# Shaping a nanobody against a TonB C-terminal domain

The surface in question is a patch of β-strands, a loop and a neighbouring helix on a TonB C-terminal domain-containing protein from *Acinetobacter tandoii*. The binder is a 123-residue nanobody, numbered sequentially rather than by an antibody scheme. All structures and binding effects here come from computation, not laboratory measurement.

Target: MNFFGMIPLTFVFLPFLCTTSVWALKVEQPYTTGLQWKQIPKIDVNNVELGCQDRTINTYIEANEYGEITAVTILKSSGIIDLDKKIISSIKNTSFYPYATSNIYHPIRVTQKFELKLEDSFFMRFFKINPCA

Starting nanobody: QVQLVESGGGLAQAGGSLRLSCAASGRTSSLKVMAWFRQPPGKEREFVAAGLLNAPLIYYADSVKGRFTISRDNAKNTVYLQMNSLKPEDTAVYYCAANRGYYIDVEELYDYWGQGTQVTVSS

Here is the predicted structure of the unmutated complex.
């Protein structure tokens, strides 16, 4: 009864809350629908690395006509320089698909906001393993 | 080895305009960013606006967007700040700053600073 009524049903009906305890980078879509990440940047951070605060970083990304990233400028820091460096590294480990209009490939210049959220999953609260609580 | 010199500060009335200039001299070839910061009376210094020297990027603090315009003269390594629709809250010492990295709003990473120029906006 309680096994299905409390934990399994909550776990089954709220999979996004229970099974998604790993935080996710929120990456805003680039300014055109024809511009896409070849691989979305993966940033593995924990709540301590976030300084127990949700963080936002604004970047300016330059890539060549092949979609290869050539420069990353930090427009607005996350507030933690080591986190900024980790984000820059993650961006530089990926690329865009080449971007073309009228069969001409172009260099890419885009602003990109990254939002990093504290992890506060049901699992972490239940086992009291959130060092920020 | 880099010197930054601000000019153009002074007194303005609310709604008025001022134009600040910042000339960079010395070994400027390594500079990537030039920026404006300001320190209001009794407050910490804060970012205002910046531009990349080798790309068309310009970035503004939210508090000045639409009122202030940064521009540059590439031949002179000079950056300008056109301040329109001035408010009493814009009263501050305005500093020009430059860095050799690709950082906009991290004050600690700016290598070179000017002496500052006072801007006073009366109500």
């Amino acid at each position: 009864m309680n096994f299905f009524g409390m934990i399994p049903l909550t776990f089954v009906f709220l999979p996004f809350l229970c099974t998604t305890s790993v935080w996710a980078l929120k990456v805003e879509q680039p300014y055109t629908t024809g511009l896409q990440w070849k691989q979305i940047p993966k940033i593995d951070v924990n709540n301590v690395e976030l300084g127990c605060q949700d963080r936002t970083i604004n970047t300016y990304i330059e890539a060549n006509e092949y979609g290869e990233i050539t420069a990353v400028t930090i427009l607005k820091s996350s507030g933690i320089i080591d986190l900024d460096k980790k984000i820059i590294s993650s961006i530089k480990n990926t690329s865009f698909y080449p971007y073309a209009t009228s069969n001409i490939y172009h260099p890419i210049r885009v602003t990109q906001k990254f939002e990093l959220k504290l992890e506060d999953s049901f699992f972490m609260r239940f086992f009291k393993i959130n060092p920020c609580a | 080895q880099v010197q930054l010199v601000e000019s153009g500060g002074g007194l303005a009335q609310a709604g008025g305009s001022l134009r600040l200039s910042c000339a960079a001299s010395g070994r400027t070839s390594s500079l990537k960013v030039m920026a404006w910061f300001r320190q209001p009376p009794g407050k910490e210094r804060e970012f205002v606006a910046a531009g990349l020297l080798n790309a068309p990027l310009i970035y503004y603090a939210d508090s000045v967007k639409g009122r202030f315009t940064i521009s540059r003269d590439n031949a002179k390594n000079t950056v300008y700040l056109q301040m329109n629709s001035l408010k009493p809250e814009d009263t501050a010492v305005y500093y020009c700053a430059a860095n050799r990295g690709y950082y906009i709003d991290v004050e600690e990473l700016y290598d070179y600073w000017g002496q500052g120029t006072q801007v006073t906006v009366s109500s």

The starting nanobody has no reliably predicted pose. Each step makes replacements in its binding loops (CDRs) and compares the variant with the working design, the best so far.

## 1. L109F

Variant L109F, in CDR3, gives a predicted affinity loss. Neither version docks convincingly, so contacts offer no explanation. Leucine stays.

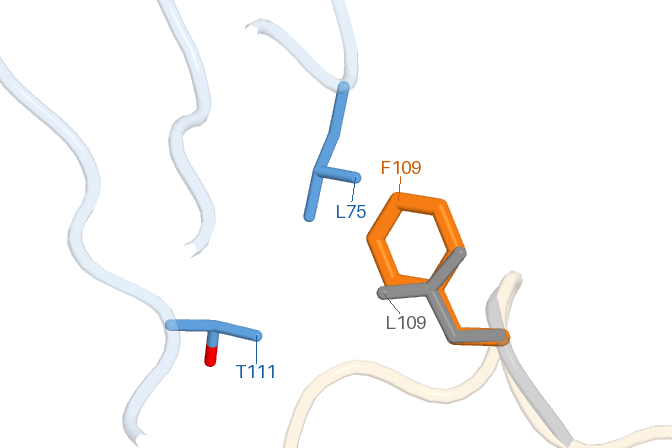
L109F near target Leu75 and Thr111, with the old side chain gray, the new one orange and target residues blue. Dashes in these pictures mark polar contacts in a single prediction; some don't hold up in repeat predictions, and the text doesn't count them.

## 2. Y103V

The Y103V variant, also in CDR3, loses predicted affinity. The pose remains uncertain, leaving the cause unknown, and tyrosine stays.

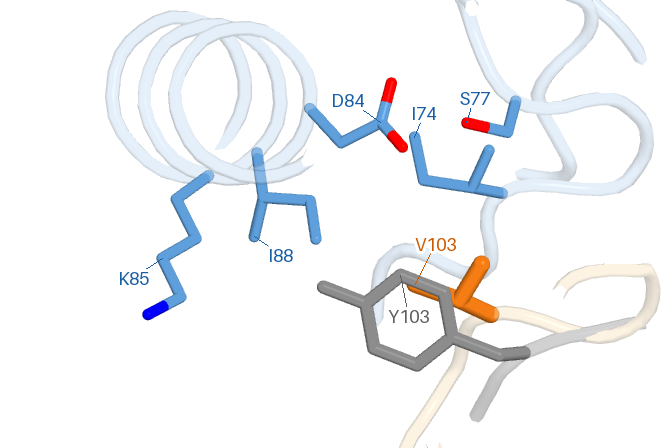
Y103V with target Ile74, Asp84, Lys85 and Ile88.

## 3. Y102L

With Y102L, modelled binding gets much better. A credible pose emerges: CDR3 Leu102 rests against target Val72 and Thr73 and forms a backbone-to-backbone hydrogen bond with target Ile74. The smaller side chain may let the loop settle along this strand. Y102L enters the working design.

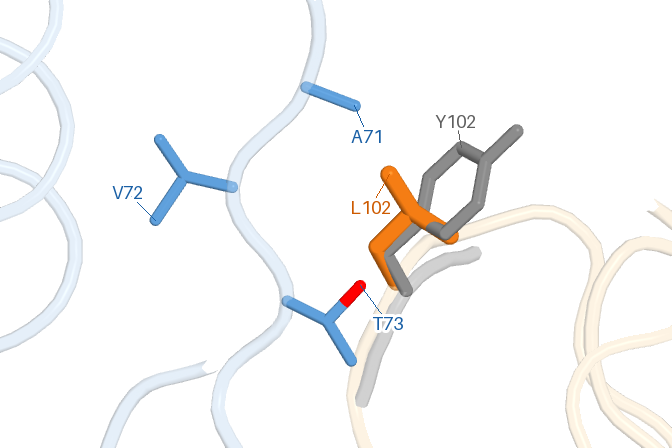
Y102L beside target Ala71, Val72 and Thr73.

## 4. L57F

Variant L57F brings a predicted affinity gain. In CDR2, Leu57 touches target Tyr60 and Leu75; Phe57 keeps both and reaches target Thr111 as the pose shifts. The broader ring plausibly covers this largely hydrophobic patch better. L57F is carried forward.

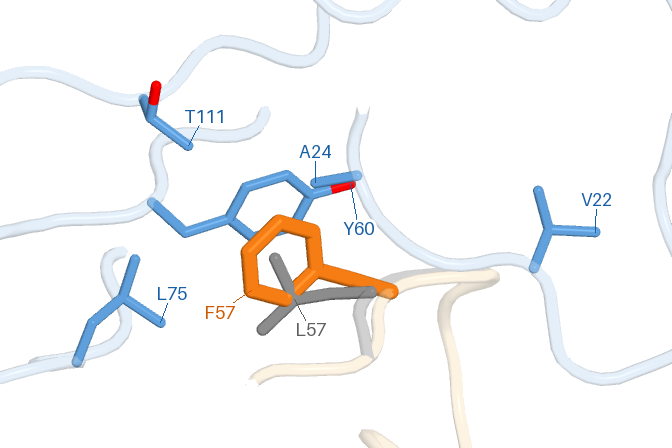
L57F with target Tyr60, Leu75 and Thr111.

## 5. F57M and I104V

The F57M, I104V variant loses computed affinity. Met57 retains the ring's partners. In CDR3, Val104 keeps its backbone bond to target Ile74 and its contact with Leu75, but lacks isoleucine's packing against Thr73 and Ile74. The pose moves, bringing binder Leu52 against target Thr73. Reduced packing may matter, but the replacements cannot be judged separately. Both are dropped.

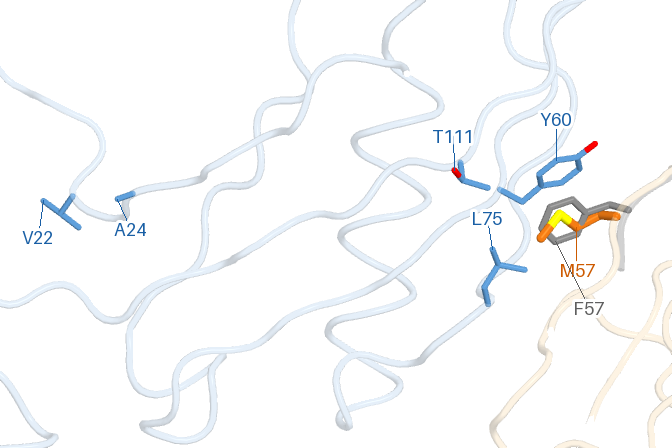
F57M with target Tyr60, Leu75 and Thr111.

## 6. F57I and L102N

For F57I with L102N, predicted binding gets much worse, and no dependable pose remains. Isoleucine removes the ring lying against target Tyr60, while asparagine puts a polar amide where leucine meets target Val72 and Thr73. Either could be responsible; neither is kept.

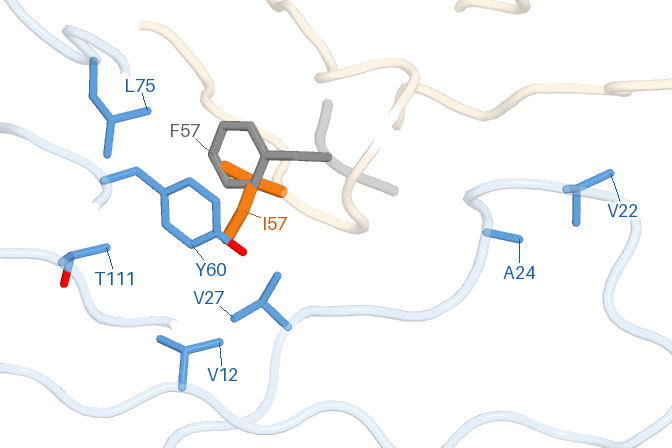
F57I among target residues including Tyr60, Leu75 and Thr111.

## 7. Y59F

Variant Y59F produces a large predicted affinity loss. CDR2 Tyr59 lies against target Leu75, whereas the variant cannot be placed reliably. Only a hydroxyl is removed, suggesting a polar role that this packing contact does not reveal. Tyrosine stays.

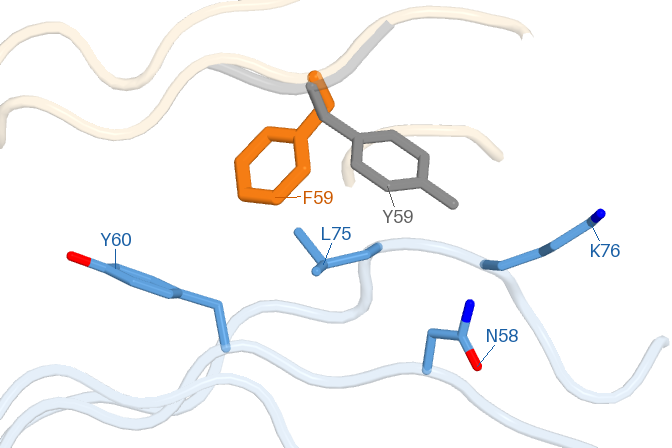
Y59F laid onto the earlier pose, near target Asn58, Leu75 and Lys76.

## 8. Y103W and I104M

The Y103W, I104M variant gains predicted affinity, with a shift in pose. Binder Tyr103 touches only target Ile74; Trp103 also reaches Ile81, Asp84, Lys85 and Ile88 on the target helix. Met104 gives up packing against target Ile74 but keeps the backbone bond to it, along with contacts to Thr73 and Leu75. The indole bridging strand and helix is a plausible explanation, though the step does not isolate it. Both replacements join the working design.

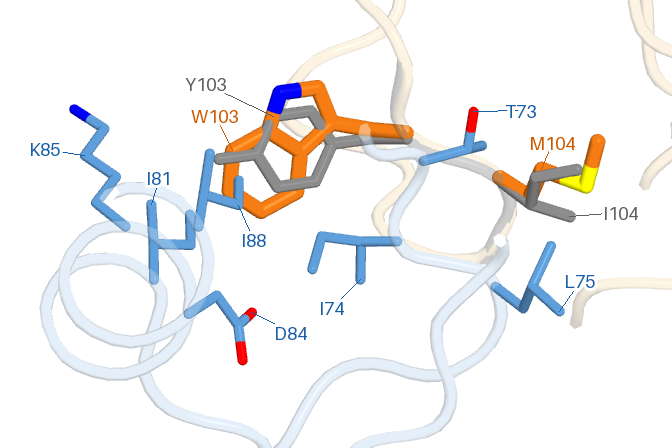
Y103W and I104M with target Thr73 to Leu75, Ile81, Asp84, Lys85 and Ile88.

## 9. D105V

With D105V, computed binding gets far worse, and the pose becomes uncertain. CDR3 Asp105 sits against target Lys76 and hydrogen-bonds to the backbone of target Ser77. Valine's side chain can neither accept that bond nor complement the lysine's charge, which probably matters. Aspartate stays.

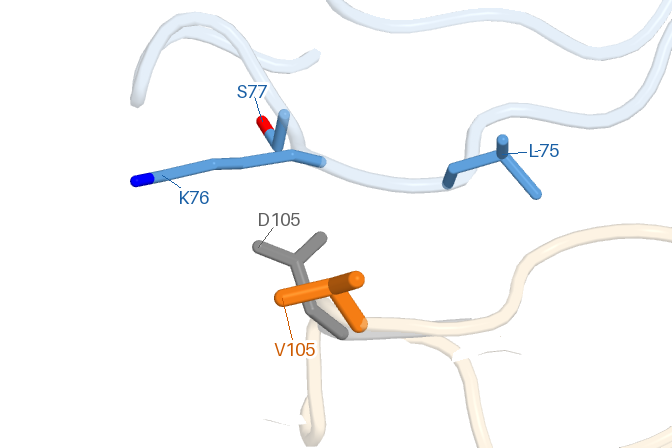
D105V laid onto the earlier pose, beside target Leu75, Lys76 and Ser77.

## 10. I58T

Variant I58T gives roughly equal predicted affinity. Neither residue at this CDR2 position touches the target consistently, which fits the outcome. The working design keeps isoleucine.

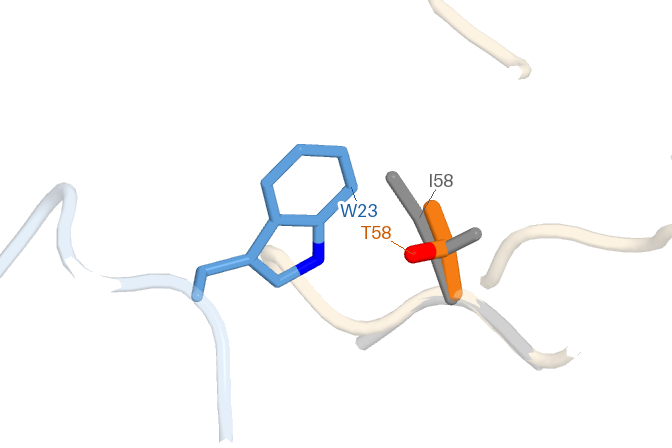
I58T with target Trp23.

## 11. D105Y

The D105Y variant loses a great deal of predicted affinity and no longer docks convincingly. Tyrosine can hydrogen-bond, but its hydroxyl sits beyond a bulky ring, probably too far out to replace aspartate at target Ser77. It is discarded.

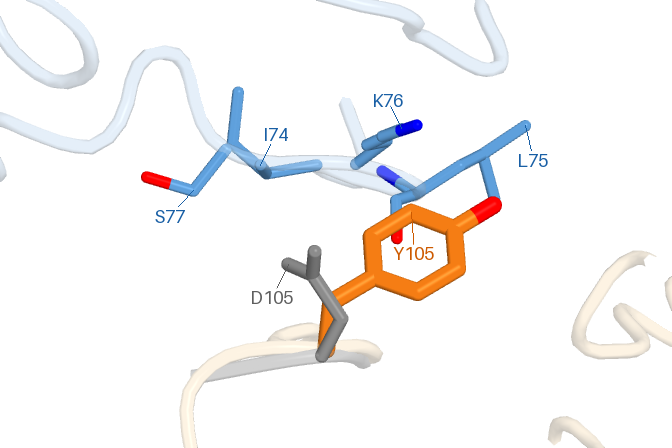
D105Y laid onto the earlier pose, beside target Ile74 to Ser77.

## 12. D105E

When it comes to D105E, modelled binding gets much worse. Binder Glu105 touches target Leu75 and Lys76 and makes a backbone-to-backbone bond with Leu75, but the bond to target Ser77 disappears. The charge is unchanged, so aspartate's shorter reach appears essential. Asp105 remains.

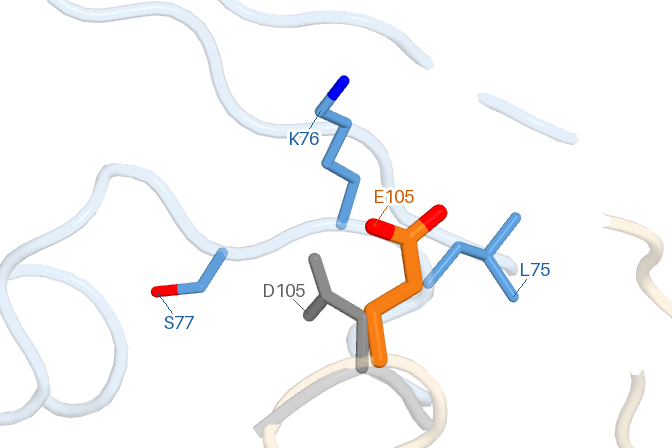
D105E beside target Leu75, Lys76 and Ser77.

## 13. F57P and W103Y

Variant F57P, W103Y shows a predicted affinity loss. Pro57 keeps target Tyr60 but leaves Leu75 and Thr111. Tyr103 retains only target Ile74, and binder Leu109 loses target Ile81. Packing thins on both the strands and the helix, so either replacement may contribute. Both are dropped.

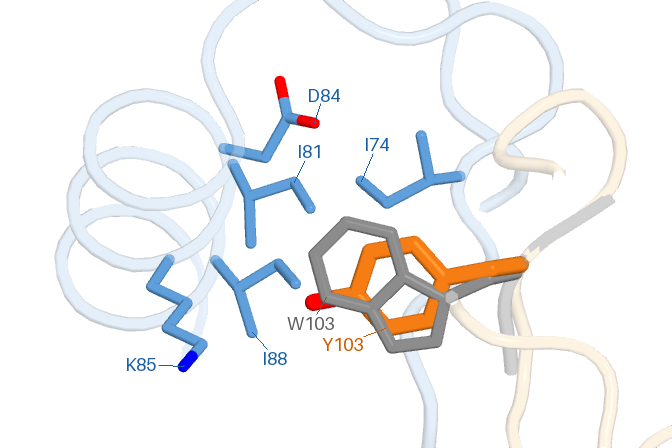
W103Y with target Ile74, Ile81, Asp84, Lys85 and Ile88.

## 14. L52V

The L52V variant suffers a large drop in computed affinity. CDR2 Leu52 leans on target Tyr60, and with valine no trustworthy pose is found. The shorter side chain may fail to reach the ring. Leucine stays.

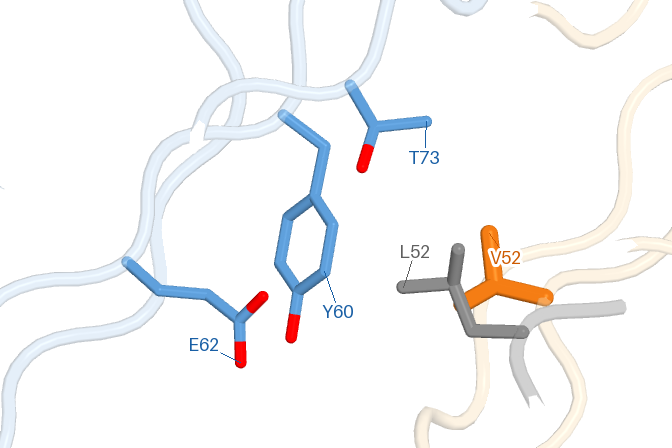
L52V near target Tyr60, Glu62 and Thr73.

## 15. G101T

With G101T, predicted binding gets better. Neither residue at this CDR3 position makes lasting target contact. Nearby, binder Trp103 gains a hydrogen bond to target Asp84, while binder Leu102 leaves target Val72, and binder Trp103 and Val106 leave target Ile81. Threonine is less flexible than glycine and may act indirectly by shaping the loop. G101T is carried forward.

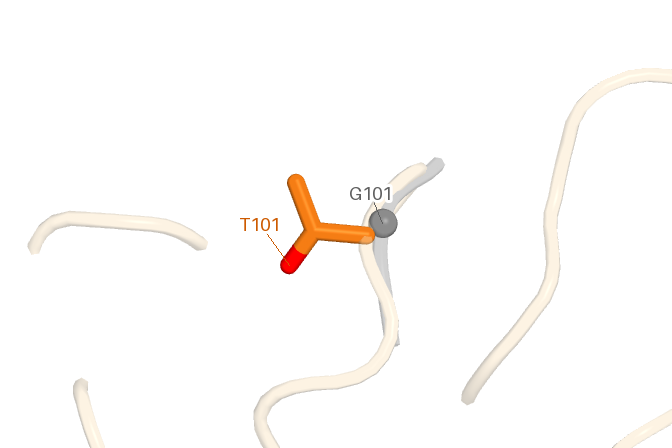
G101T, with no target residue close enough to be drawn.

## 16. Y59E and L102F

Variant Y59E, L102F gives a large predicted affinity loss. In the working design, Tyr59 now hydrogen-bonds to target Asn58 and lies against Leu75 and Lys76; Glu59 loses the bond and only grazes the other two. Phe102 preserves leucine's contacts with target Thr73 and Ile74. The pose shifts, and binder Val106 replaces Leu109 against target Ile81. Suspicion falls on Y59E, especially given step 7, but L102F is not cleared. Neither is kept.

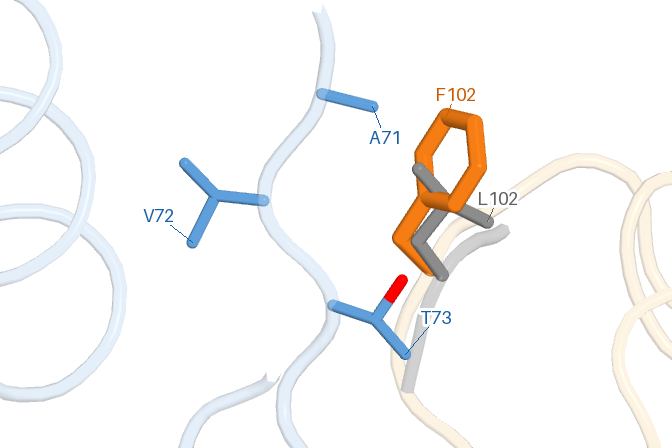
L102F beside target Ala71, Val72 and Thr73.

## 17. W103F

The W103F variant roughly keeps its predicted affinity. Phe103 still contacts target Ile74, Asp84 and Ile88, but loses Lys85 and the hydrogen bond to Asp84, while binder Val106 regains target Ile81. That bond thus seems dispensable, or else offset by the new packing. The working design retains tryptophan.

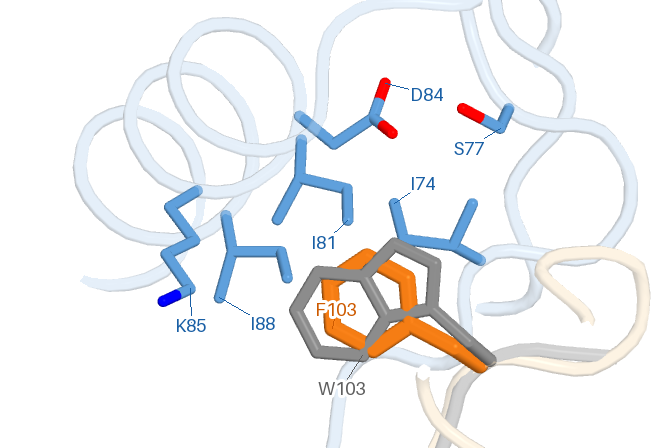
W103F with target Ile74, Ile81, Asp84, Lys85 and Ile88.

## The resulting design

The best design, from step 15, carries L57F, G101T, Y102L, Y103W and I104M. It is predicted to bind far better than the start, with a confidently modelled interface.

Final nanobody: QVQLVESGGGLAQAGGSLRLSCAASGRTSSLKVMAWFRQPPGKEREFVAAGLLNAPFIYYADSVKGRFTISRDNAKNTVYLQMNSLKPEDTAVYYCAANRTLWMDVEELYDYWGQGTQVTVSS

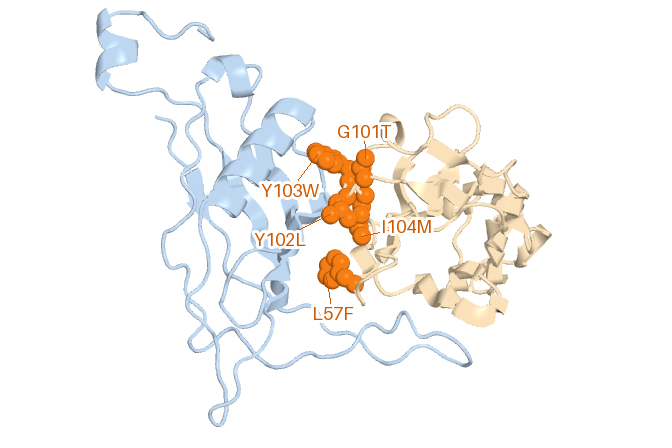
The final complex, with the target pale blue, the binder pale orange and side chains that differ from the start as orange spheres.

## What this target wants

The predictions favor a CDR3 that lies along the target strand, with binder Leu102 and Met104 making backbone bonds to target Ile74 and packing against Thr73. Binder position 103 suits tryptophan or phenylalanine reaching the target helix, where binder Leu109 also meets Ile81. Threonine is preferred to glycine at binder position 101, without steady contact of its own.

In CDR2, the predictions favor Leu52 and the ring of Phe57 against target Tyr60, with Phe57 and Tyr59 covering target Leu75. Binder position 58 tolerates either isoleucine or threonine.

The binder changes most clearly disfavored are shortening Leu52, removing the hydroxyl of Tyr59, which probably supplies its bond to target Asn58, and disturbing Asp105. That position appears to need a short carboxylate that meets the backbone of target Ser77: valine, tyrosine and even glutamate all sharply weaken predicted binding.